# Substitutions in a minibinder against a DUF2591 protein

The target was a DUF2591 domain-containing protein from Burkholderiaceae.

Target sequence: MRVEFVSGILLDYWVARASGIEFKTAREAALALDGQMAPCIFKTAQGTLRIAREDVISAWRPSSDWTIGGDIIGRERIGIIPAGIDWKAYATGDMDATSYGVDPLIAAMRAFVVSKFGKEVPDENIFIQGL

Starting binder sequence: MDEEDEKKLDQMADELEEIKKKLQDAENLSDETIDKLYKKLAKIIKELRKLMKKYPDNEEVQSAMNLAFYILQLA

Modelled complex:
Amino acid sequence: MRVEFVSGILLDYWVARASGIEFKTAREAALALDGQMAPCIFKTAQGTLRIAREDVISAWRPSSDWTIGGDIIGRERIGIIPAGIDWKAYATGDMDATSYGVDPLIAAMRAFVVSKFGKEVPDENIFIQGL
Amino acid sequence: MDEEDEKKLDQMADELEEIKKKLQDAENLSDETIDKLYKKLAKIIKELRKLMKKYPDNEEVQSAMNLAFYILQLA
Repeated sequence: MRVEFVSGILLDYWVARASGIEFKTAREAALALDGQMAPCIFKTAQGTLRIAREDVISAWRPSSDWTIGGDIIGRERIGIIPAGIDWKAYATGDMDATSYGVDPLIAAMRAFVVSKFGKEVPDENIFIQGL
Repeated sequence: MDEEDEKKLDQMADELEEIKKKLQDAENLSDETIDKLYKKLAKIIKELRKLMKKYPDNEEVQSAMNLAFYILQLA
């Protein structure tokens, strides 16, 4: 699956993976809550992602929520410039990466994912599909 | 189970039912309200885990924990 075509919940999933955040069941996430364990994401029955971090369970939408995505941009020092009607982003991680998107968050999150995994990611949609 | 822990469990069970009712209607709630409910739920789950360690075979604690897991995935 090419990262340049990934968006929405799938992009948000791979952003979590690029951040070292594991995907778990809601039950596993609940058992991990105590502030002593690493953050994890899980999928709800409504088809959304939530993150269990310390004592808090909150929405996980880095590609559409500037509060979440902006923290990642700052932490990872992602560069973003206009590119015609789209946006181009630059990330440095395990490898230097560029990607594009119709808005700055999508471009930045794609570039971040590419910087960790390269231009293609496994077709693991089964982790996102169904509950 | 000692009396103080039983009172705490009853209070948490009541809170879980209130959270469940609200989250079953989550489409009509603001994101802020939903986040606050999940913050309460996370605290309850941590307390239930403490009770589960202290009383590993208690069916009321197990039932409350199972309810919390159900609520967790509603929204």

All structures and outcomes here were computed rather than measured, and real binding may differ.

## Step 1: L72M

All told, the L72M variant was predicted to bind far more strongly than the starting design. It became the template, the best design so far and the basis for further substitutions. In binder helix 3, Leu72 and Met72 both lay against the target's Ala26, Ala30, Phe42 and Ile57. Since the partners were unchanged, the flexible, unbranched methionine may simply have fitted this hydrophobic patch better.

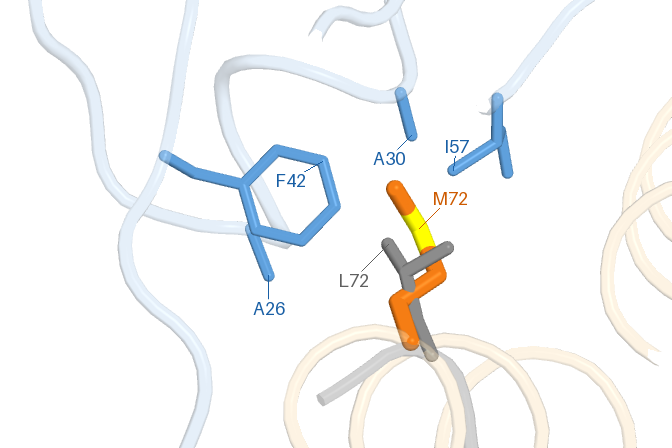
L72M, with the old side chain in gray, the new one in orange, and target Ala26, Ala30, Phe42 and Ile57 in blue. Only one of the repeated predictions is pictured each time, with dashes for its possible hydrogen bonds; the discussion ignores those that don't recur across predictions.

## Step 2: R49A

Between the template and the R49A variant, neither emerged as the better predicted binder, so the template stayed. Arg49, in binder helix 2, had formed a salt bridge with target Asp34 and a hydrogen bond to the backbone of target Ala30. Alanine only grazed Asp34. These polar bonds perhaps earned little more than they cost in displaced water.

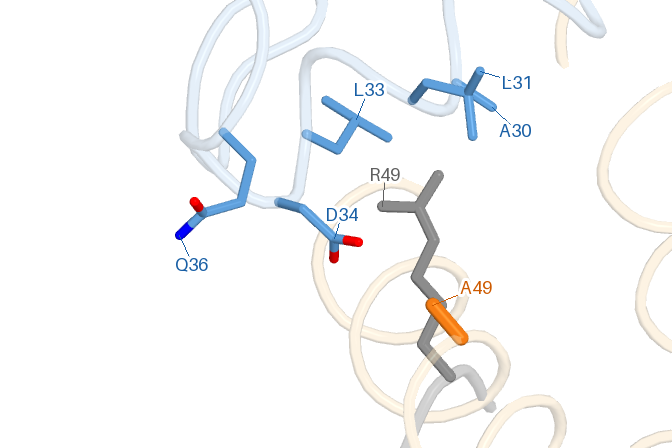
R49A beside target Ala30, Leu31 and Asp34.

## Step 3: R49H+L74F

It seemed that R49H+L74F left predicted affinity lower, and the pair was dropped. His49 rested on target Leu31 and Asp34 without arginine's polar bonds, while position 74 in helix 3 stayed at the fringe, near target Thr44 and Ala45. Removing arginine had already proved tolerable, but either incoming ring could have caused the loss.

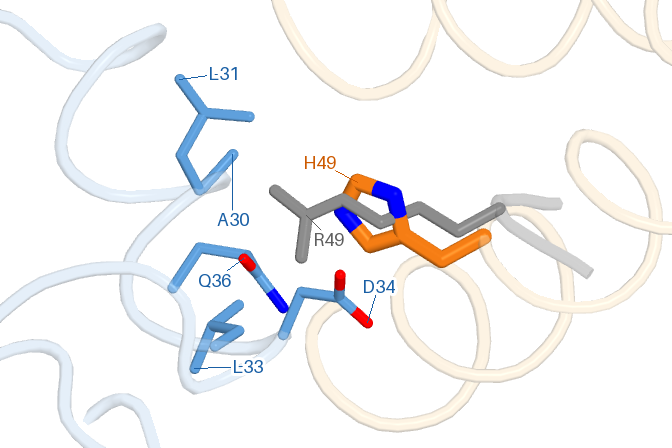
R49H beside target Ala30, Leu31 and Asp34.

## Step 4: F69I

The computed verdict on F69I was a probable gain in affinity, and the variant became the template. Phe69 in helix 3 had covered target Arg27 and Ala30; isoleucine also reached Ala26. Binder Ile45 and Gln73 gained packing against target Ala30 and Ala26, respectively, suggesting that the smaller side chain let the helices settle together.

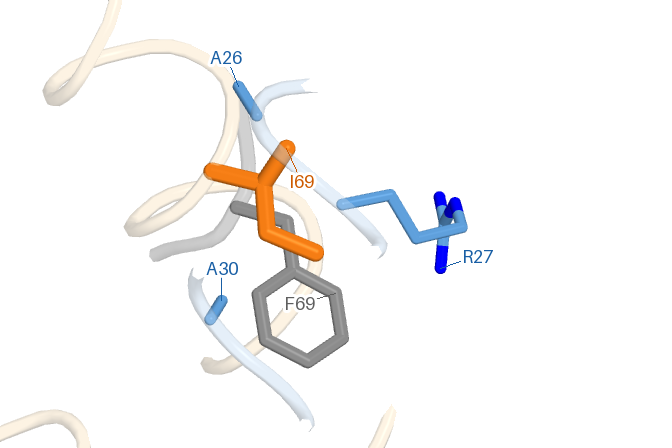
F69I against target Ala26, Arg27 and Ala30.

## Step 5: A42R+Q73S

The A42R+Q73S variant was expected to bind far more weakly than the template, which was retained. Ala42 in helix 2 had sat against target Ile57, whereas arginine spread across Leu33 and Glu54 through Ile57. Ser73 kept glutamine's backbone hydrogen bond with target Ala45 but lost its packing on Ala26, and binder Ile69 lost contact with target Ala26 and Ala30. Arginine's bulk may have displaced the binder, although neither substitution was tested alone.

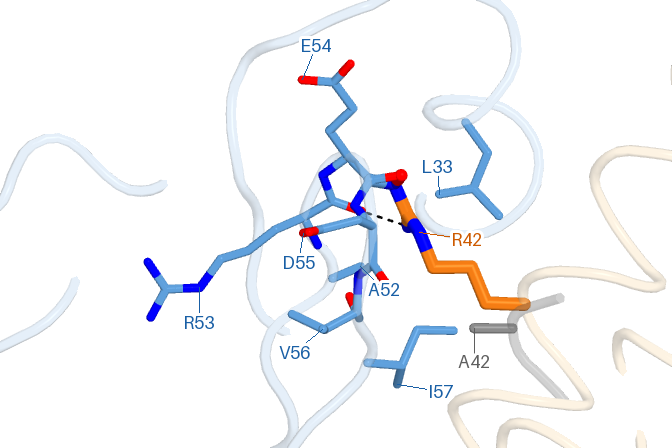
A42R beside target Leu33, Glu54, Asp55 and Ile57.

## Step 6: Y38R

Compared with the template, Y38R produced much looser modelled binding and was discarded. Tyr38 in helix 2 had leaned on target Arg50 and Ile57. Arginine did too, but brought its positive charge close to Arg50. Repulsion plausibly explained the loss of the salt bridges from binder Asp35 to target Arg50 and from binder Asp31 to target Arg61.

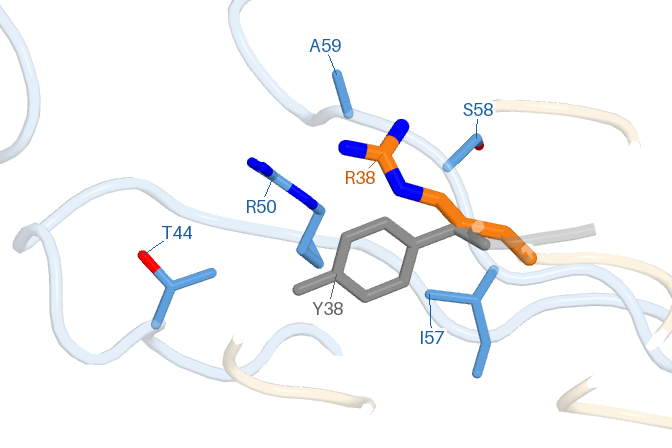
Y38R beside target Arg50 and Ile57.

## Step 7: Y38F+K46R

Overall, the Y38F+K46R variant was predicted to bind more weakly, leaving the template unchanged. Phe38 still met target Arg50 and Ile57, and Arg46 in helix 2 preserved lysine's salt bridge with target Asp55. Elsewhere, binder Asp31 lost its bridge to target Arg61, and binder Ala75 its hydrogen bond to target Thr48. This step alone could not apportion the loss.

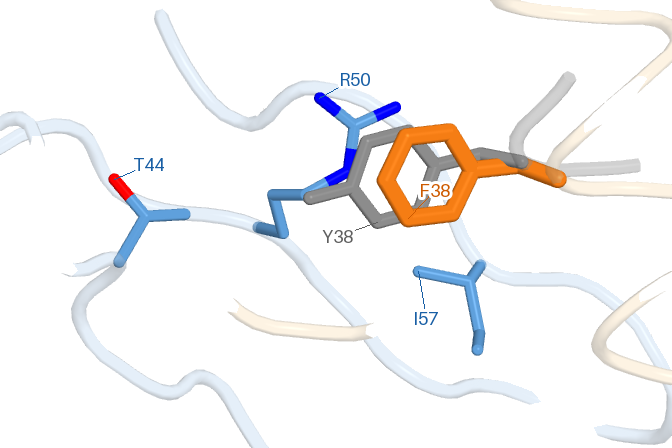
Y38F near target Thr44, Arg50 and Ile57.

## Step 8: A75L

Of the template and the A75L variant, the better predicted binder was by far the template, which stayed. The backbone of the C-terminal Ala75 had hydrogen-bonded to target Thr48; leucine lost that bond and merely brushed target Thr44, Ala45 and Gln46. Binder Ile69 also lost packing, so the larger terminus may have disturbed the seating of helix 3.

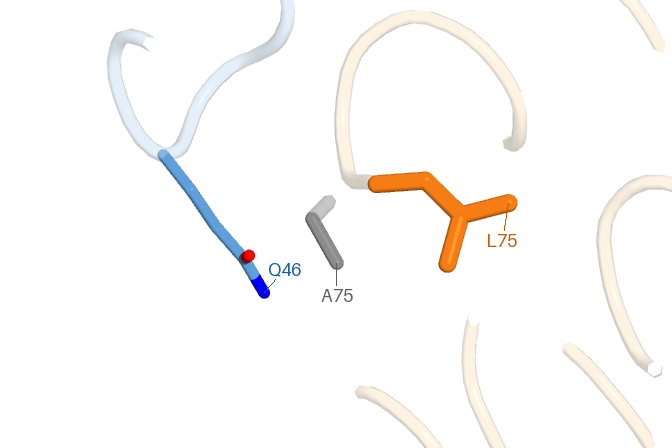
A75L near target Gln46.

## Step 9: Y38F

On its own, Y38F appeared to leave computed affinity far lower, and it was not kept. The ring still lay on target Arg50 and Ile57, but binder Asp35 lost its salt bridge to that arginine. Tyrosine's hydroxyl may have helped organize this polar corner, although no direct bond showed how. The milder loss in step 7 suggested that K46R had partly compensated.

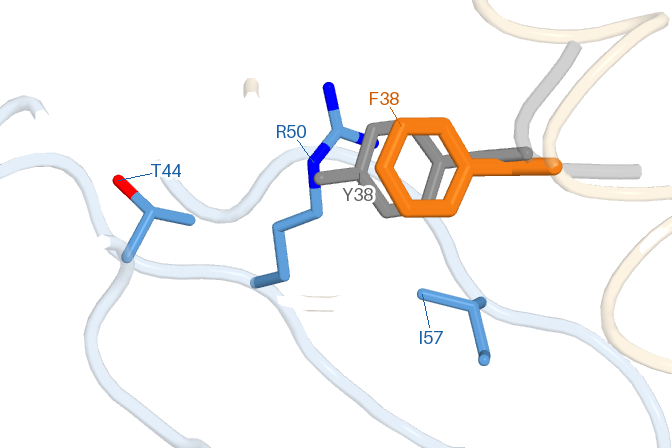
Y38F with target Thr44, Arg50 and Ile57.

## Step 10: L74K

The prediction for L74K was a probable large loss in affinity, so the template stood. Leucine had only skimmed target Gln46, and lysine scarcely reached target Ala45. These marginal contacts did not explain the result.

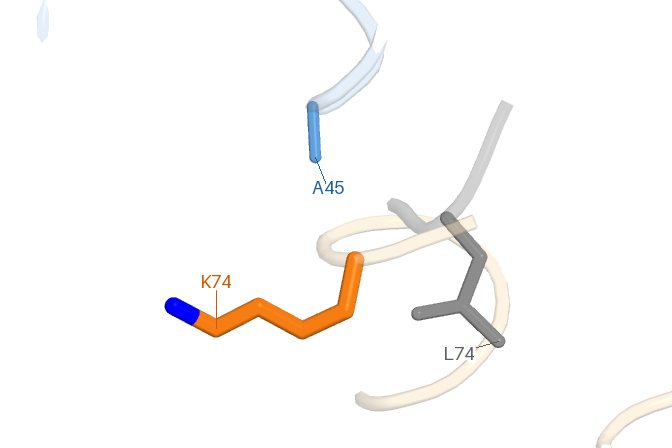
L74K near target Ala45, with the old binder laid onto the new pose.

## Step 11: D35E

The D35E variant was expected to bind more tightly than the template, and replaced it. At this helix 2 position, both acids formed a salt bridge with target Arg50. Glutamate's extra methylene may have allowed the same charges to pair with less strain.

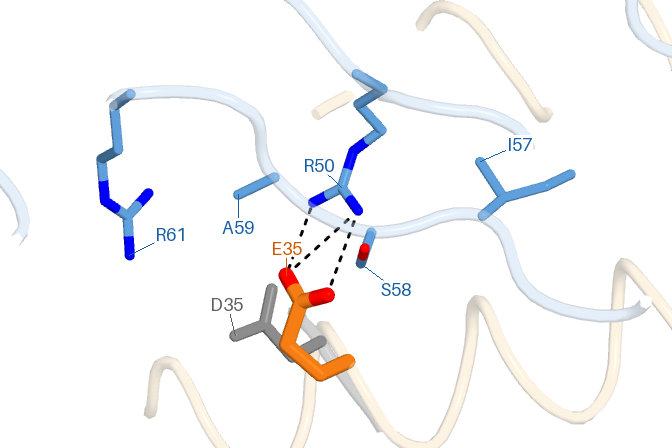
D35E near target Arg50, Ile57 and Arg61.

## Step 12: Y38R

Against the new template, Y38R produced far looser predicted binding and was again discarded. Arginine kept tyrosine's packing partners but placed a like charge beside target Arg50, and binder Glu35 and Asp31 lost their salt bridges. The longer acid evidently could not offset the presumed repulsion.

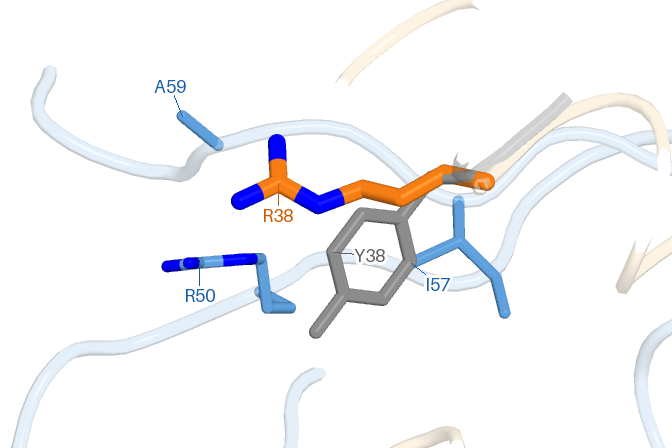
Y38R near target Arg50, Ile57 and Ala59.

## Step 13: Y38L+Q73M

Taken together, Y38L+Q73M gave a variant modelled to bind more weakly, and it was set aside. Leu38 retained packing on target Arg50 and Ile57, while Met73 reproduced glutamine's contacts with target Ala26 and Ala45. Binder Glu35 lost its bridge to target Arg50. This resembled the single replacements of Tyr38, though methionine's share remained unknown.

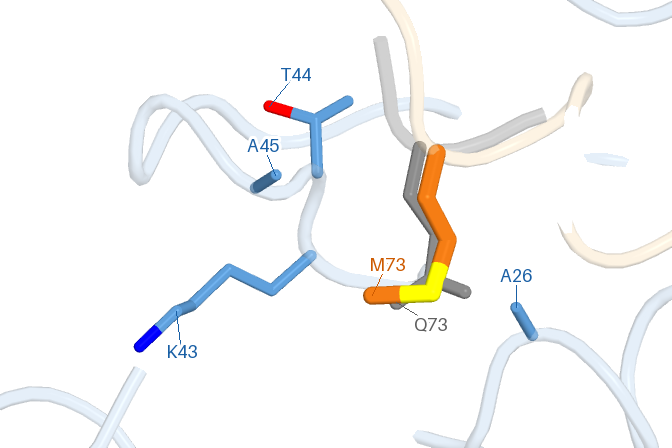
Q73M beside target Ala26, Thr44 and Ala45.

## Step 14: E35L+A42V

Between the template and the E35L+A42V variant, predicted binding strongly favored the template, which was kept. Leu35 gave up the salt bridge to target Arg50 and found no lasting partner. Val42 touched target Leu33 and Asp55 as well as Ile57, but binder Tyr38 slipped off Ile57. Lost charge pairing, crowding at position 42, or both could have been responsible.

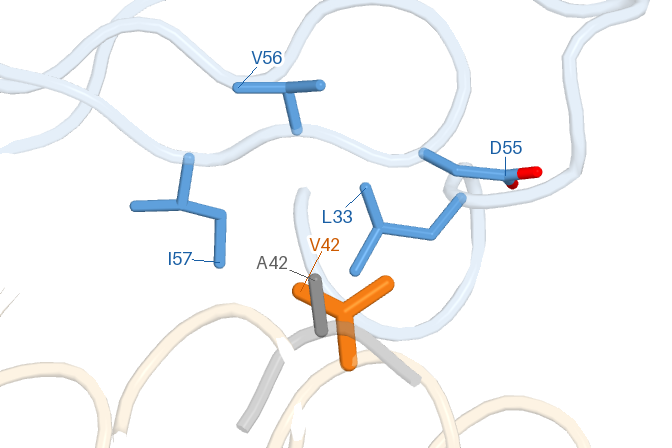
A42V against target Leu33, Asp55 and Ile57.

## Step 15: R49A+I69L

R49A+I69L seemed to leave predicted affinity lower and was not carried forward. Ala49 surrendered arginine's bonds to target Leu31 and Asp34. Leu69 held target Arg27 but lost Ala26 and Ala30. The neutral result of step 2 pointed toward leucine's shape as the cause, but only tentatively, because that test had used an earlier template.

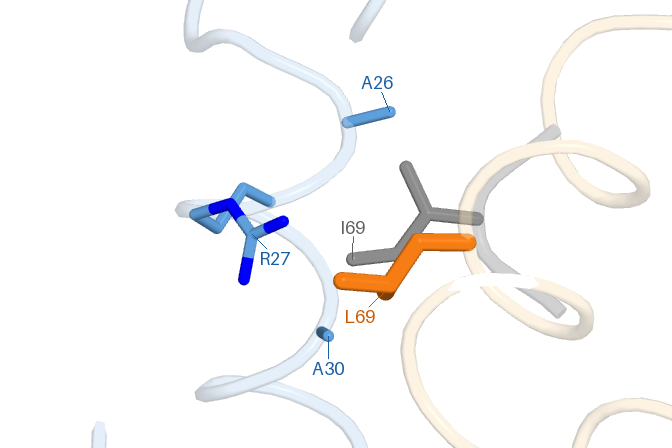
I69L beside target Ala26, Arg27 and Ala30.

## Step 16: I45K

For I45K, the computed reading was a probable steep fall in affinity, and the template remained. Ile45 in helix 2 had nestled against target Ala30 and Leu33. The lysine variant could not be placed reliably on the target, so its contacts were unknown. A charge would presumably be costly to bury against this nonpolar surface.

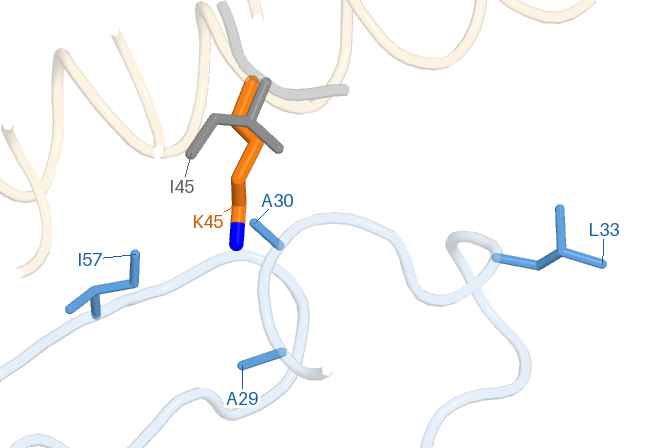
I45K with target Ala29, Ala30, Leu33 and Ile57.

## Step 17: I45V+K53R

Relative to the template, I45V+K53R produced tighter predicted binding and was adopted. Valine kept isoleucine's contacts with target Ala30 and Leu33. Further along helix 2, binder Lys53 had lacked a stable partner, whereas arginine formed a salt bridge with target Asp34. Binder Leu41, Ala42 and Lys46 also gained packing. The new bridge or a closer fit around valine may have helped, but their effects were not separated.

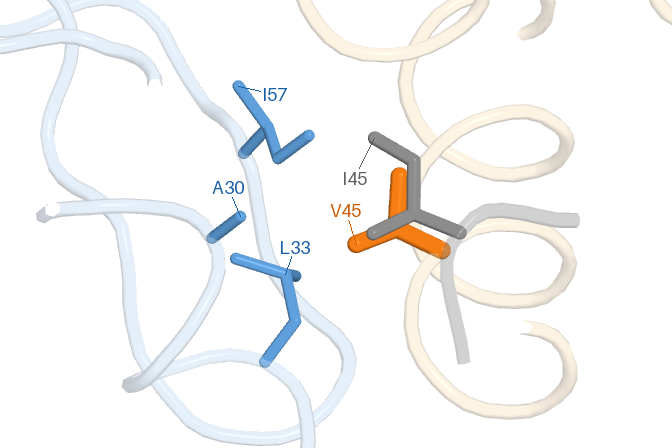
I45V against target Ala30, Leu33 and Ile57.

## The resulting design

The best design carried L72M+F69I+D35E+I45V+K53R. It was predicted to bind far better than the starting design, and its interface was modelled with confidence.

Final binder sequence: MDEEDEKKLDQMADELEEIKKKLQDAENLSDETIEKLYKKLAKIVKELRKLMRKYPDNEEVQSAMNLAIYIMQLA

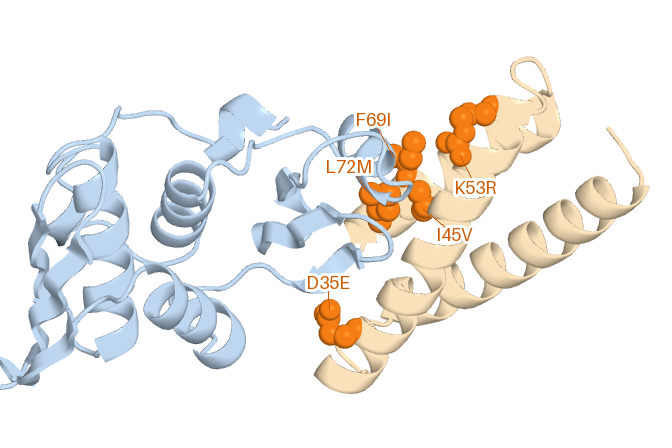
The final complex, with the target in pale blue, the binder in pale orange, and side chains that differ from the start as orange spheres.

## What the target wanted from a binder

The predictions favored a closely fitted hydrophobic center on binder helices 2 and 3. Methionine at 72 suited the patch around target Ala30, Phe42 and Ile57, and isoleucine at 69 suited target Ala26 and Arg27. Position 45 accommodated a branched nonpolar residue, isoleucine or valine, against target Ala30 and Leu33.

Around this center, they favored tyrosine at 38 and glutamate at 35, both meeting target Arg50. Basic binder residues at 46, 49 and 53 faced the target's Asp34, Glu54 and Asp55, although Arg49 had been dispensable in an early template.

The predictions disfavored every tested replacement of binder Tyr38, even phenylalanine, as well as lysine at 45 or 74 and leucine at 75. Alanine remained the safer choice at 42, where larger residues, tested only alongside other substitutions, touched more of the target in variants expected to bind far less well.